The target is the phosphoserine phosphatase RsbU N-terminal domain-containing protein from Actinomycetes.

Target sequence: MTGLDDLTRDYRAAFLRYLPRREEAPLHHGYEIGRTAFIDGLSMLELARVHHEVFLEVLRDVSSEDLPKVATAASEFFLEVLATYDMAQRGFHERA

Starting antibody Fv, with VH and VL each numbered sequentially: VH: QVQLQESGPGLVKPSETLSLTCTVSGFSLNYGRWHWVRQAPGKGLEWLGVIDYAGISLYNTPFTSRLTISVDTSKNQFSLKLSSVTAADTAVYYCARGTPSSGMHWGQGTLVTVSS VL: EIVLTQSPDFQSVTPKEKVTITCRASQSVLRLLHWYQQKPDQSPKLLIKHASELASGIPSRFSGSGSGTDFTLTINSLEAEDAATYYCQQGSSFPLTFGQGTKLEIK

A model of the two together, with the target as the first chain:
């Protein structure tokens, strides 16, 4: 078992909880995943690959009627996951 | 249920440092992100910055050289310091809790006047 | 930075009327758009979160709609206590930004 497999599992669980109701708790879990990944030095691209793989899995079961809602929720969740990377990068550039 | 209370001096002299503390009760700082927002008299709302419980922070561009936001998890508090203040920094200062999905839940606000 | 433009800036309204306030974002904020009510000498109070979800304790005469760049706050039957300034706020991109505000007064 690798840390990336654990990350993907945690990501999938929080993502699937967020999609139907867009609740604060699973969104906060997405933030925690991203923050932990940032502190651990994970590449932003590896995190994006995890998102991509999980999203493709979900899309296999999504009706065309639900697709716009699911895509919007997925984007909201991914923005939350990336929040720490954005905050850190902006803070570095603003001080420099 | 969640209560945020700003505290600090209401009057600050020009060129000095404005210092405020937000005390959070009924909720842990570990959950969510913590913001400072201000409102000059008769004006709109201006976001100053955000911090999480681990100290990861971001400041709005105009304030990057003067603003420090810090957190003390043991006291369930976060704070603001704004250096080199002028009359333009006179405002009501609000602390708030918020995530992208939850919106912001605000403290009562405290007026800080910058005057000699 | 995402600019939020509200319309109108000011409106004088009669009780029981339907009031509509719009918020336009300079780029997509998905559904991460929130509405606040601020009465004189009070802090902002969350009305609508996530474009359309009514915050706890908010009367059902308030509703929100929209996604992407165009959002609407509606008060279906205005009460005298609804006289306040209303702000939209986007949570999707730093820096977080607010609309300039819409002041409602009672005729």
């Amino acid at each position: 078992m690798t840390g990336l497999d654990d990350l993907t599992r945690d990501y999938r669980a929080a993502f699937l909880r967020y999609l139907p109701r867009r609740e604060e708790a699973p969104l906060h879990h997405g933030y925690e995943i991203g923050r932990t990944a940032f502190i651990d030095g994970l590449s932003m691209l590896e995190l994006a690959r995890v998102h991509h793989e999980v999203f493709l899995e979900v899309l296999r079961d999504v009706s065309s009627e639900d697709l716009p809602k699911v895509a919007t929720a997925a984007s909201e969740f991914f923005l939350e996951v990336l929040a720490t990377y954005d905050m850190a990068q902006r803070g570095f550039h603003e001080r420099a | 249920q969640v209560q945020l209370q700003e505290s600090g001096p209401g009057l600050v002299k020009p060129s000095e440092t404005l210092s405020l503390t937000c005390t959070v009760s009924g909720f842990s700082l570990n959950y969510g992100r913590w913001h400072w927002v201000r409102q000059a008299p008769g004006k709109g709302l201006e976001w100053l910055g955000v911090i999480d419980y681990a100290g990861i922070s971001l400041y709005n561009t105009p304030f990057t050289s003067r603003l420090t936001i810090s957190v003390d998890t043991s006291k369930n508090q976060f704070s603001l310091k704004l250096s080199s203040v002028t009359a333009a920094d006179t405002a009501v200062y609000y602390c708030a809790r918020g995530t992208p999905s939850s919106g912001m839940h605000w403290g009562q606000g405290t007026l800080v006047t910058v005057s000699s | 930075e995402i600019v939020l433009t509200q319309s109108p800036d000011f409106q004088s309204v009669t009780p029981k009327e339907k009031v509509t306030i719009t918020c336009r974002a300079s780029q997509s904020v998905l559904r991460l758009l929130h509405w606040y009510q601020q009465k004189p000498d009070q802090s902002p109070k969350l009305l609508i979160k996530h474009a359309s979800e009514l915050a706890s304790g908010i009367p059902s005469r308030f509703s929100g709609s929209g996604s992407g760049t165009d959002f609407t706050l509606t008060i279906n039957s205005l009460e005298a206590e609804d006289a306040a300034t209303y702000y939209c706020q986007q949570g999707s991109s730093f820096p977080l930004t607010f609309g300039q505000g819409t002041k409602l007064e009672i005729k």

All structures and binding effects described here are computed predictions, not measurements.

## Trial 1: Both CDR3 loops

If we introduce VH Arg97→Ile, VH Ser101→Phe and VL Phe94→Trp, predicted binding loosens. VH Arg97 originally forms a salt bridge with target Glu24, which isoleucine cannot do, and VL Phe94 rests against target Met87 and Arg90. The variant has no reliable pose to show which change matters, and it is dropped.

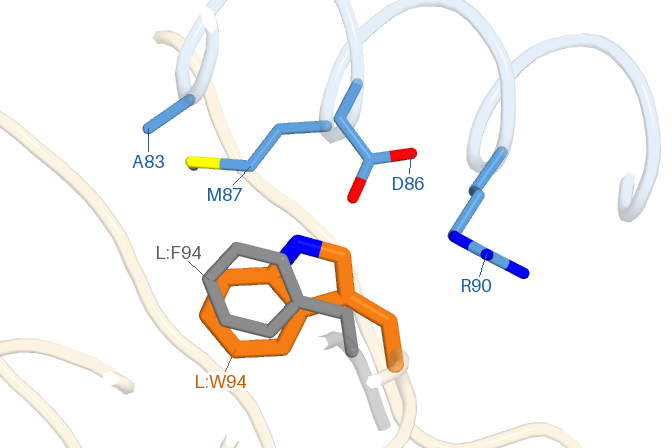
VL Phe94→Trp, with the old side chain gray, the new one orange, and target Asp86, Met87 and Arg90 blue. These views use one predicted model apiece and draw its polar contacts as dashes; the text goes by what most predictions agree on, which may be fewer bonds.

## Trial 2: A leucine for an isoleucine

Predicted binding with VH Ile56→Leu improves. Leucine keeps the packing against target Thr84 and Met87 but leaves Arg35. Moving the side-chain branch may let the antibody settle better: the pose shifts, adding contacts with target Glu24 and His28 while giving up hydrogen bonds to Arg35 and Glu76. The change is kept.

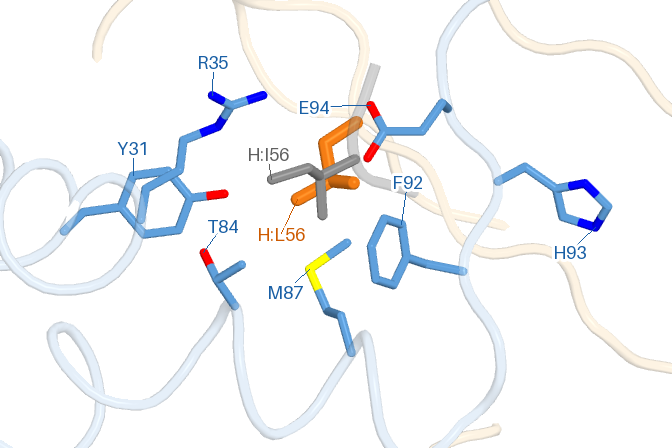
VH Ile56→Leu beside target Arg35, Thr84 and Met87.

## Trial 3: CDR-H1 and CDR-L3

Here's what VH Asn30→Ala, VH Arg33→His and VL Phe94→Tyr do to this binder: they sharply lower predicted affinity. VH Arg33 lies against target Tyr31 and pairs with Glu80. A shorter, mostly neutral histidine probably cannot do both, though no dependable pose confirms this. None is retained.

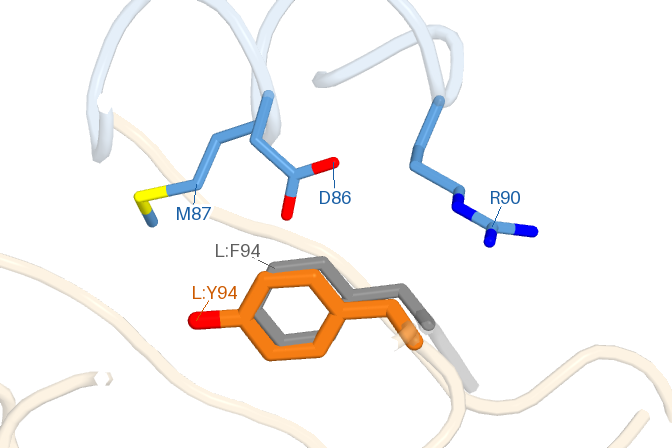
VL Phe94→Tyr beside target Asp86, Met87 and Arg90.

## Trial 4: Acid to amide

With VH Asp52→Asn, we see much looser modelled binding. Aspartate hydrogen-bonds to target Tyr31 and forms a salt bridge with Arg35, whereas asparagine holds no lasting contact and the pose moves. Since the two are similar in size, the carboxylate appears to be what counts. Aspartate stays.

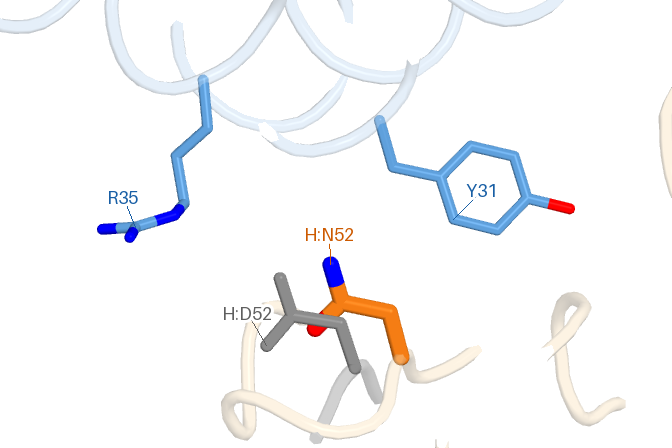
VH Asp52→Asn beside target Tyr31 and Arg35.

## Trial 5: Two rings and a glycine

Computed binding with VH Ala54→His, Leu56→Phe and Thr99→Gly worsens greatly. The rings may crowd target Arg35, Thr84 and Met87, while glycine removes a side chain that meets target Glu80. Without a trustworthy pose this remains conjecture. All three are discarded.

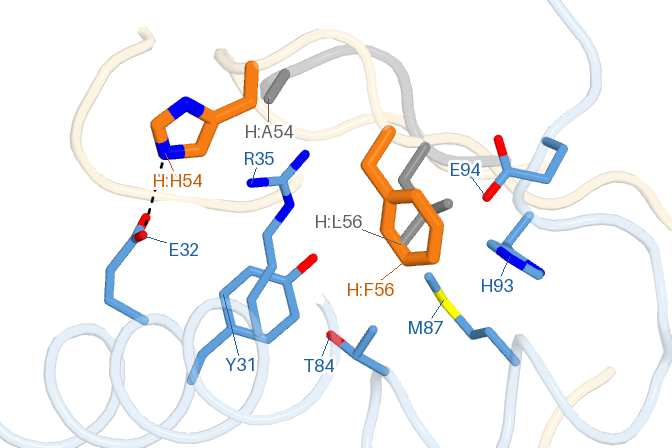
VH Leu56→Phe and Ala54→His near target Arg35, Thr84 and Met87.

## Trial 6: Two lysines and a valine

Together, VH Asn30→Lys, Leu58→Val and Thr99→Lys lower expected affinity. VH Lys30 adds packing with target His28, VH Val58 adds target Met87, and VH Lys99 leaves target Glu80 to pair with Glu24 and touch Leu27. These apparent gains do not explain the result, and the set is dropped.

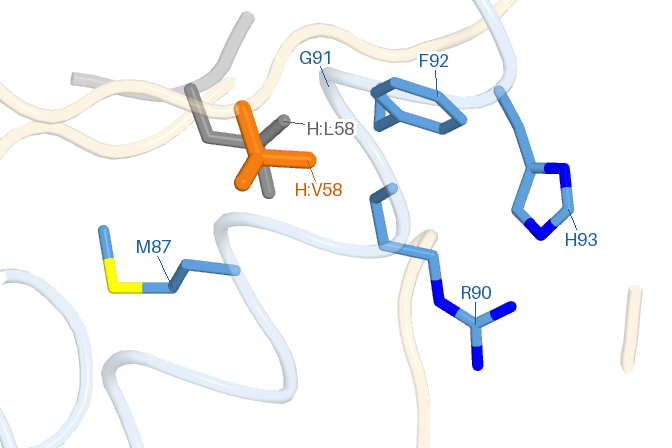
VH Leu58→Val beside target Met87 and Arg90.

## Trial 7: Across three loops

If we introduce VH Leu58→Val, Thr99→Leu and Ser102→Arg with VL Phe94→Tyr, predicted binding becomes much tighter. VH Ser102 has no stable partner, but arginine reaches target Glu24 for a salt bridge and hydrogen-bonds to Tyr18 and the Arg22 backbone, despite that residue's like charge. VH Val58 adds target Met87, VH Leu99 only grazes the surface, and VL Tyr94 keeps phenylalanine's contacts. Elsewhere, VH Asp52 loses its salt bridge.

The arginine's new network is a plausible cause, but no variant isolates it. All four changes enter the best design so far.

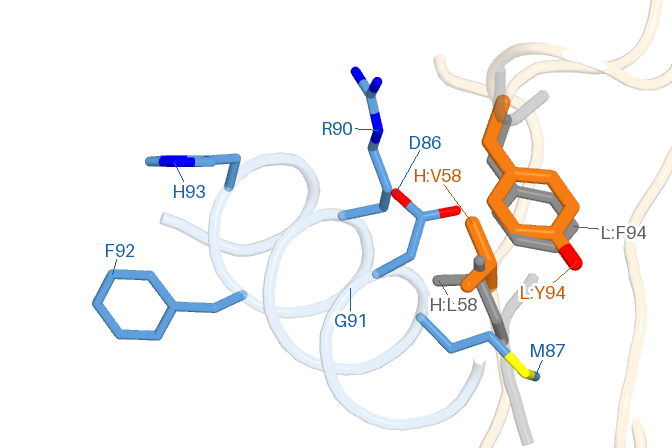
VL Phe94→Tyr and VH Leu58→Val near target Asp86, Met87 and Arg90.

## Trial 8: All three VH loops

Modelled binding with VH Arg33→Phe, Val58→Ile, Tyr59→Ser and Leu99→His worsens sharply. Phenylalanine cannot reproduce the salt bridge to target Glu80, and serine lacks the ring that meets target Arg95. Either loss could contribute, but the pose is uncertain. The changes are set aside.

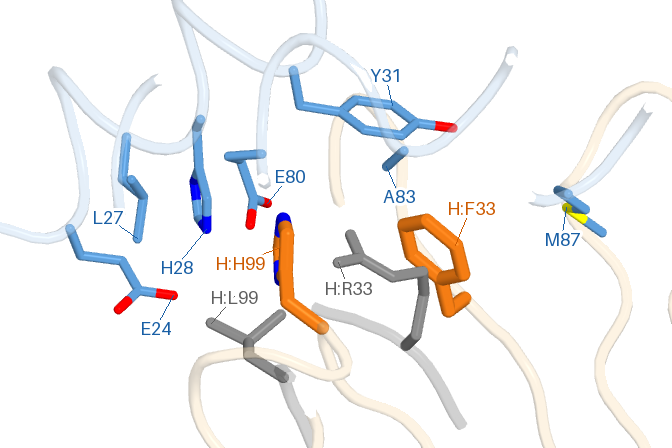
VH Arg33→Phe and Leu99→His near target Glu24, Tyr31, Glu80 and Met87.

## Trial 9: Three aliphatic positions

VH Leu56→Lys, VH Val58→Ile and VL Leu32→Phe greatly lower predicted affinity. The outgoing residues cover a largely nonpolar stretch including target Leu79, Thr84, Met87 and Ala88. Burying lysine's charge there is probably costly, although the variant cannot be placed reliably. None is kept.

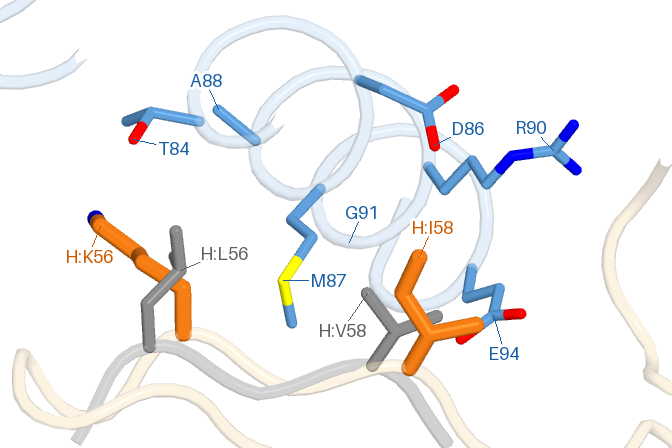
VH Val58→Ile and Leu56→Lys near target Thr84, Met87, Ala88 and Arg90.

## Trial 10: Two tyrosines and an arginine

With VH Tyr31→Leu, VH Arg102→Val and VL Tyr94→Glu, computed binding is far looser. Valine cannot supply arginine's polar bonds, and glutamate would put a negative charge near target Asp86, where a ring sat. No firm pose is available to test either explanation, and the set is rejected.

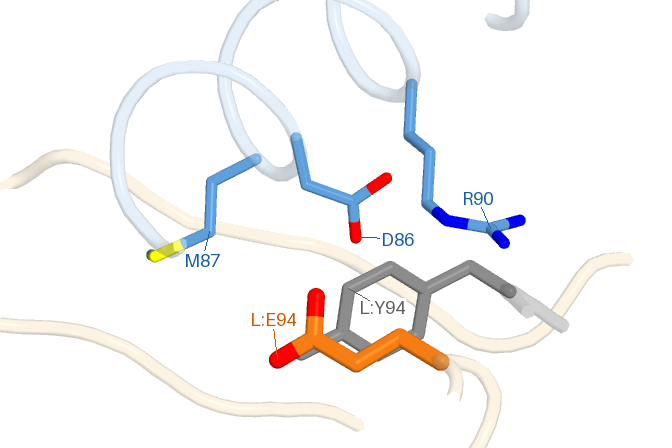
VL Tyr94→Glu beside target Asp86, Met87 and Arg90.

## Trial 11: CDR-H1 and CDR-H2

Expected binding with VH Arg33→Lys, Tyr53→Pro, Leu56→Thr and Tyr59→Trp worsens greatly. Lysine keeps the charge that pairs with target Glu80 but lacks arginine's flat end group. Proline cannot make tyrosine's hydrogen bond to target Glu32 and may distort the loop. The pose is unresolved, and nothing carries forward.

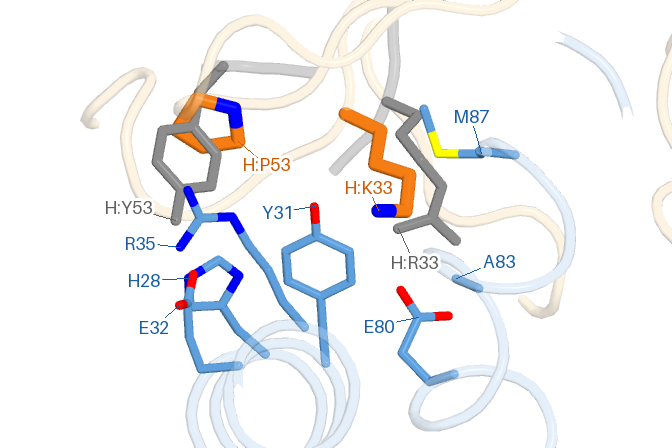
VH Arg33→Lys and Tyr53→Pro near target Tyr31, Glu32 and Glu80.

## Trial 12: Replacing three rings

Here's what VH Tyr53→Glu, VL His50→Ala and VL Tyr94→Asn do: they lower modelled affinity. VH Glu53 bonds to target His28 and Arg35 but sits near the like-charged Glu32. VL Asn94 only brushes the patch tyrosine covers, and VH packing against target Thr84, Met87 and Arg90 thins. These losses may outweigh the new bonds. The rings stay.

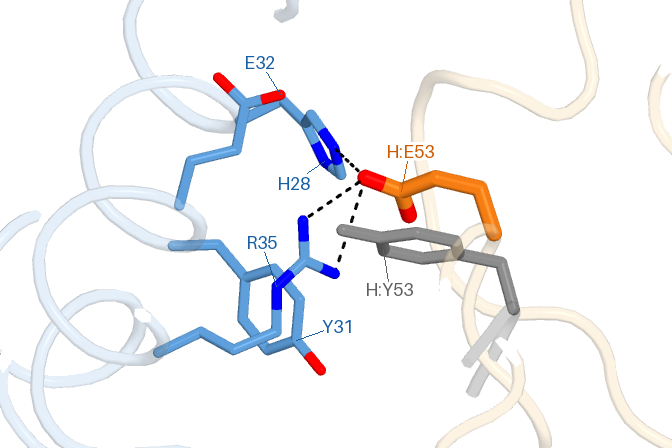
VH Tyr53→Glu beside target His28, Glu32 and Arg35.

## Trial 13: Within CDR-H2

If we introduce VH Tyr53→Asp, Leu56→Met and Ser57→Arg, predicted binding loosens. Aspartate trades contact with target Glu32 for a salt bridge to Arg35, methionine loses target Met87, and arginine scarcely engages. Charge pairing again seems not to repay lost packing, and the changes are dropped.

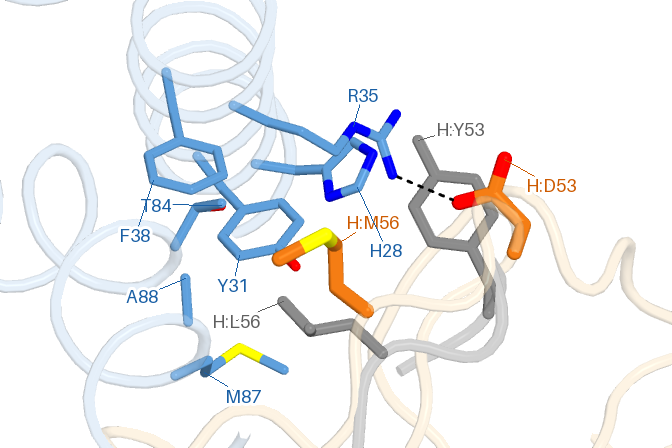
VH Leu56→Met and Tyr53→Asp near target Arg35, Thr84, Met87 and Ala88.

## Trial 14: CDR-H1 and the CDR3 loops

Computed binding with VH Asn30→Lys, Leu99→Asn and Ser101→Thr plus VL Tyr94→Leu worsens. VL Leu94 keeps target Met87 and Arg90 and gains a backbone hydrogen bond, but loses Asp86. The VH contacts largely persist or grow, so the cause is unclear. The best design so far stands.

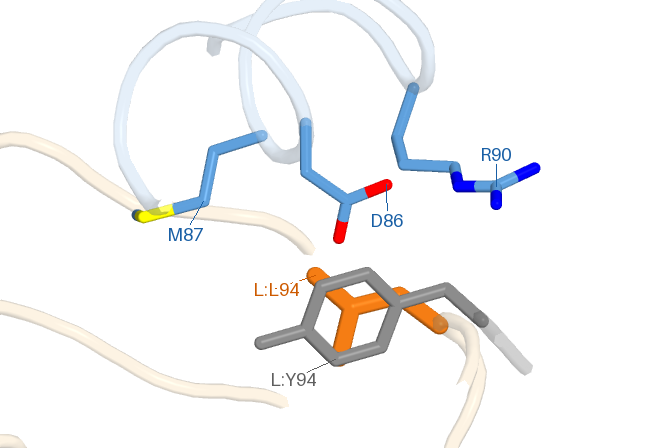
VL Tyr94→Leu beside target Asp86, Met87 and Arg90.

## Trial 15: A lysine and two aromatics

VH Asn30→Lys, VL Leu30→Phe and VL Leu96→Tyr raise predicted affinity. Before and after, VH position 30 only skims target His28, and neither VL position has a steady target partner. The benefit may be indirect, since VL His50 regains its packing and hydrogen bond with target Glu76, and the VH Tyr59 backbone bonds to target Glu94. All three are kept.

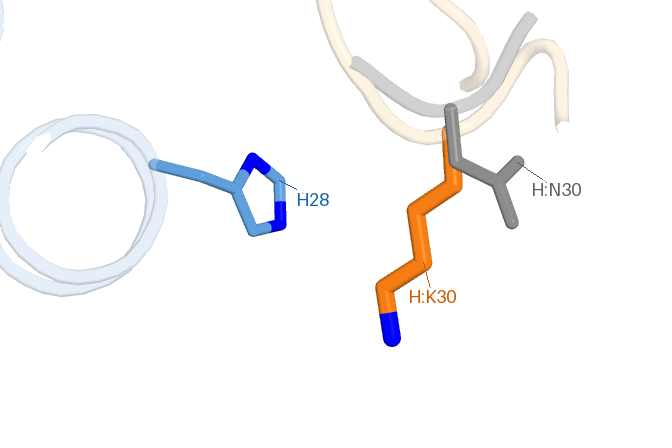
VH Asn30→Lys beside target His28.

## Trial 16: A proline among milder changes

With VH Lys30→Gln, Tyr31→Phe and Arg97→Pro plus VL Glu53→Asp, we see looser modelled binding. Three positions keep their contacts, including the VL salt bridge to target Arg22. Proline, the likeliest cause, gives up the bridge to target Glu24, and VH Arg102 also slips off target Leu27. None is adopted.

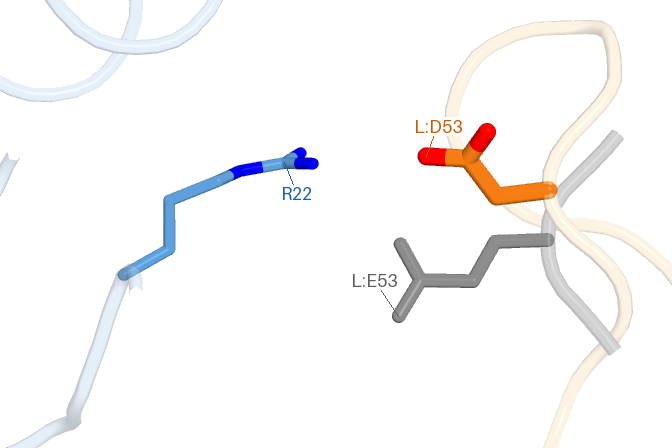
VL Glu53→Asp beside target Arg22.

## Trial 17: CDR-H3 and CDR-L3

Predicted binding with VH Arg102→Gly, VL Ser93→Leu and VL Tyr94→Phe worsens sharply. Glycine loses all of arginine's contacts with target Tyr18, Arg22, Glu24 and Leu27. The pose shifts, and VH Arg97 also parts from target Glu24. VL Phe94 still meets target Arg90, though without the backbone hydrogen bond, so the missing arginine is the stronger suspect. The set is discarded.

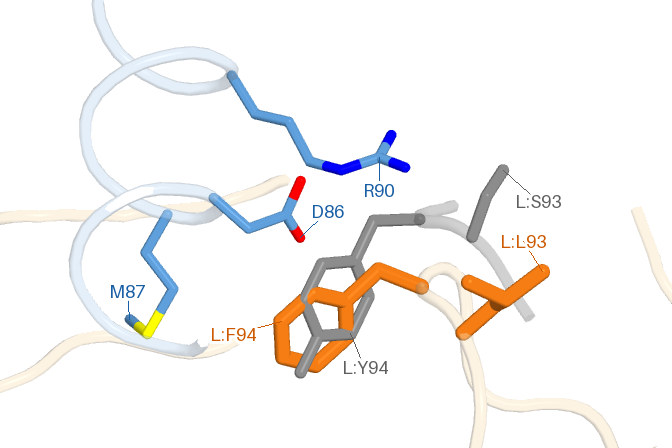
VL Tyr94→Phe and Ser93→Leu near target Asp86, Met87 and Arg90.

## What this target wants

The best design overall comes from trial 15 and is predicted to bind far better than the start. It carries VH Asn30→Lys, Ile56→Leu, Leu58→Val, Thr99→Leu and Ser102→Arg, with VL Leu30→Phe, Phe94→Tyr and Leu96→Tyr.

Final sequences: VH: QVQLQESGPGLVKPSETLSLTCTVSGFSLKYGRWHWVRQAPGKGLEWLGVIDYAGLSVYNTPFTSRLTISVDTSKNQFSLKLSSVTAADTAVYYCARGLPSRGMHWGQGTLVTVSS VL: EIVLTQSPDFQSVTPKEKVTITCRASQSVFRLLHWYQQKPDQSPKLLIKHASELASGIPSRFSGSGSGTDFTLTINSLEAEDAATYYCQQGSSYPYTFGQGTKLEIK

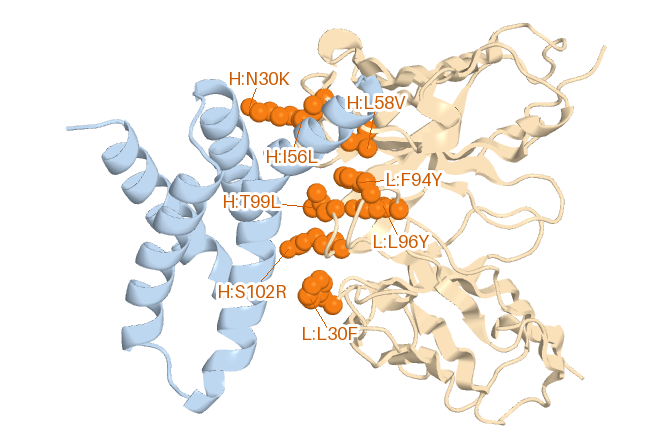
The final complex, with the target pale blue, the binder pale orange and side chains that differ from the start as orange spheres.

The predictions favor moderate-sized aliphatic side chains around target Met87, namely VH Leu56 and Val58, with the ring of VL Tyr94 against target Arg90. They favor arginines facing the target's acids: VH Arg33 at target Glu80, and VH Arg97 and Arg102 around target Glu24. Further polar contacts join VH Asp52 to target Tyr31, VH Tyr53 to target Glu32 and Arg35, VL His50 to target Glu76, and VL Glu53 to target Arg22.

Only the preferences for VH Leu56 and Asp52 rest on single changes; the rest are inferred from contacts and grouped changes. On that evidence, the predictions argue against replacing the three arginines, neutralizing VH Asp52, placing polar or aromatic residues at VH position 56, or trading the rings of VH Tyr53 and VL Tyr94 for smaller or acidic side chains, even when a new salt bridge results.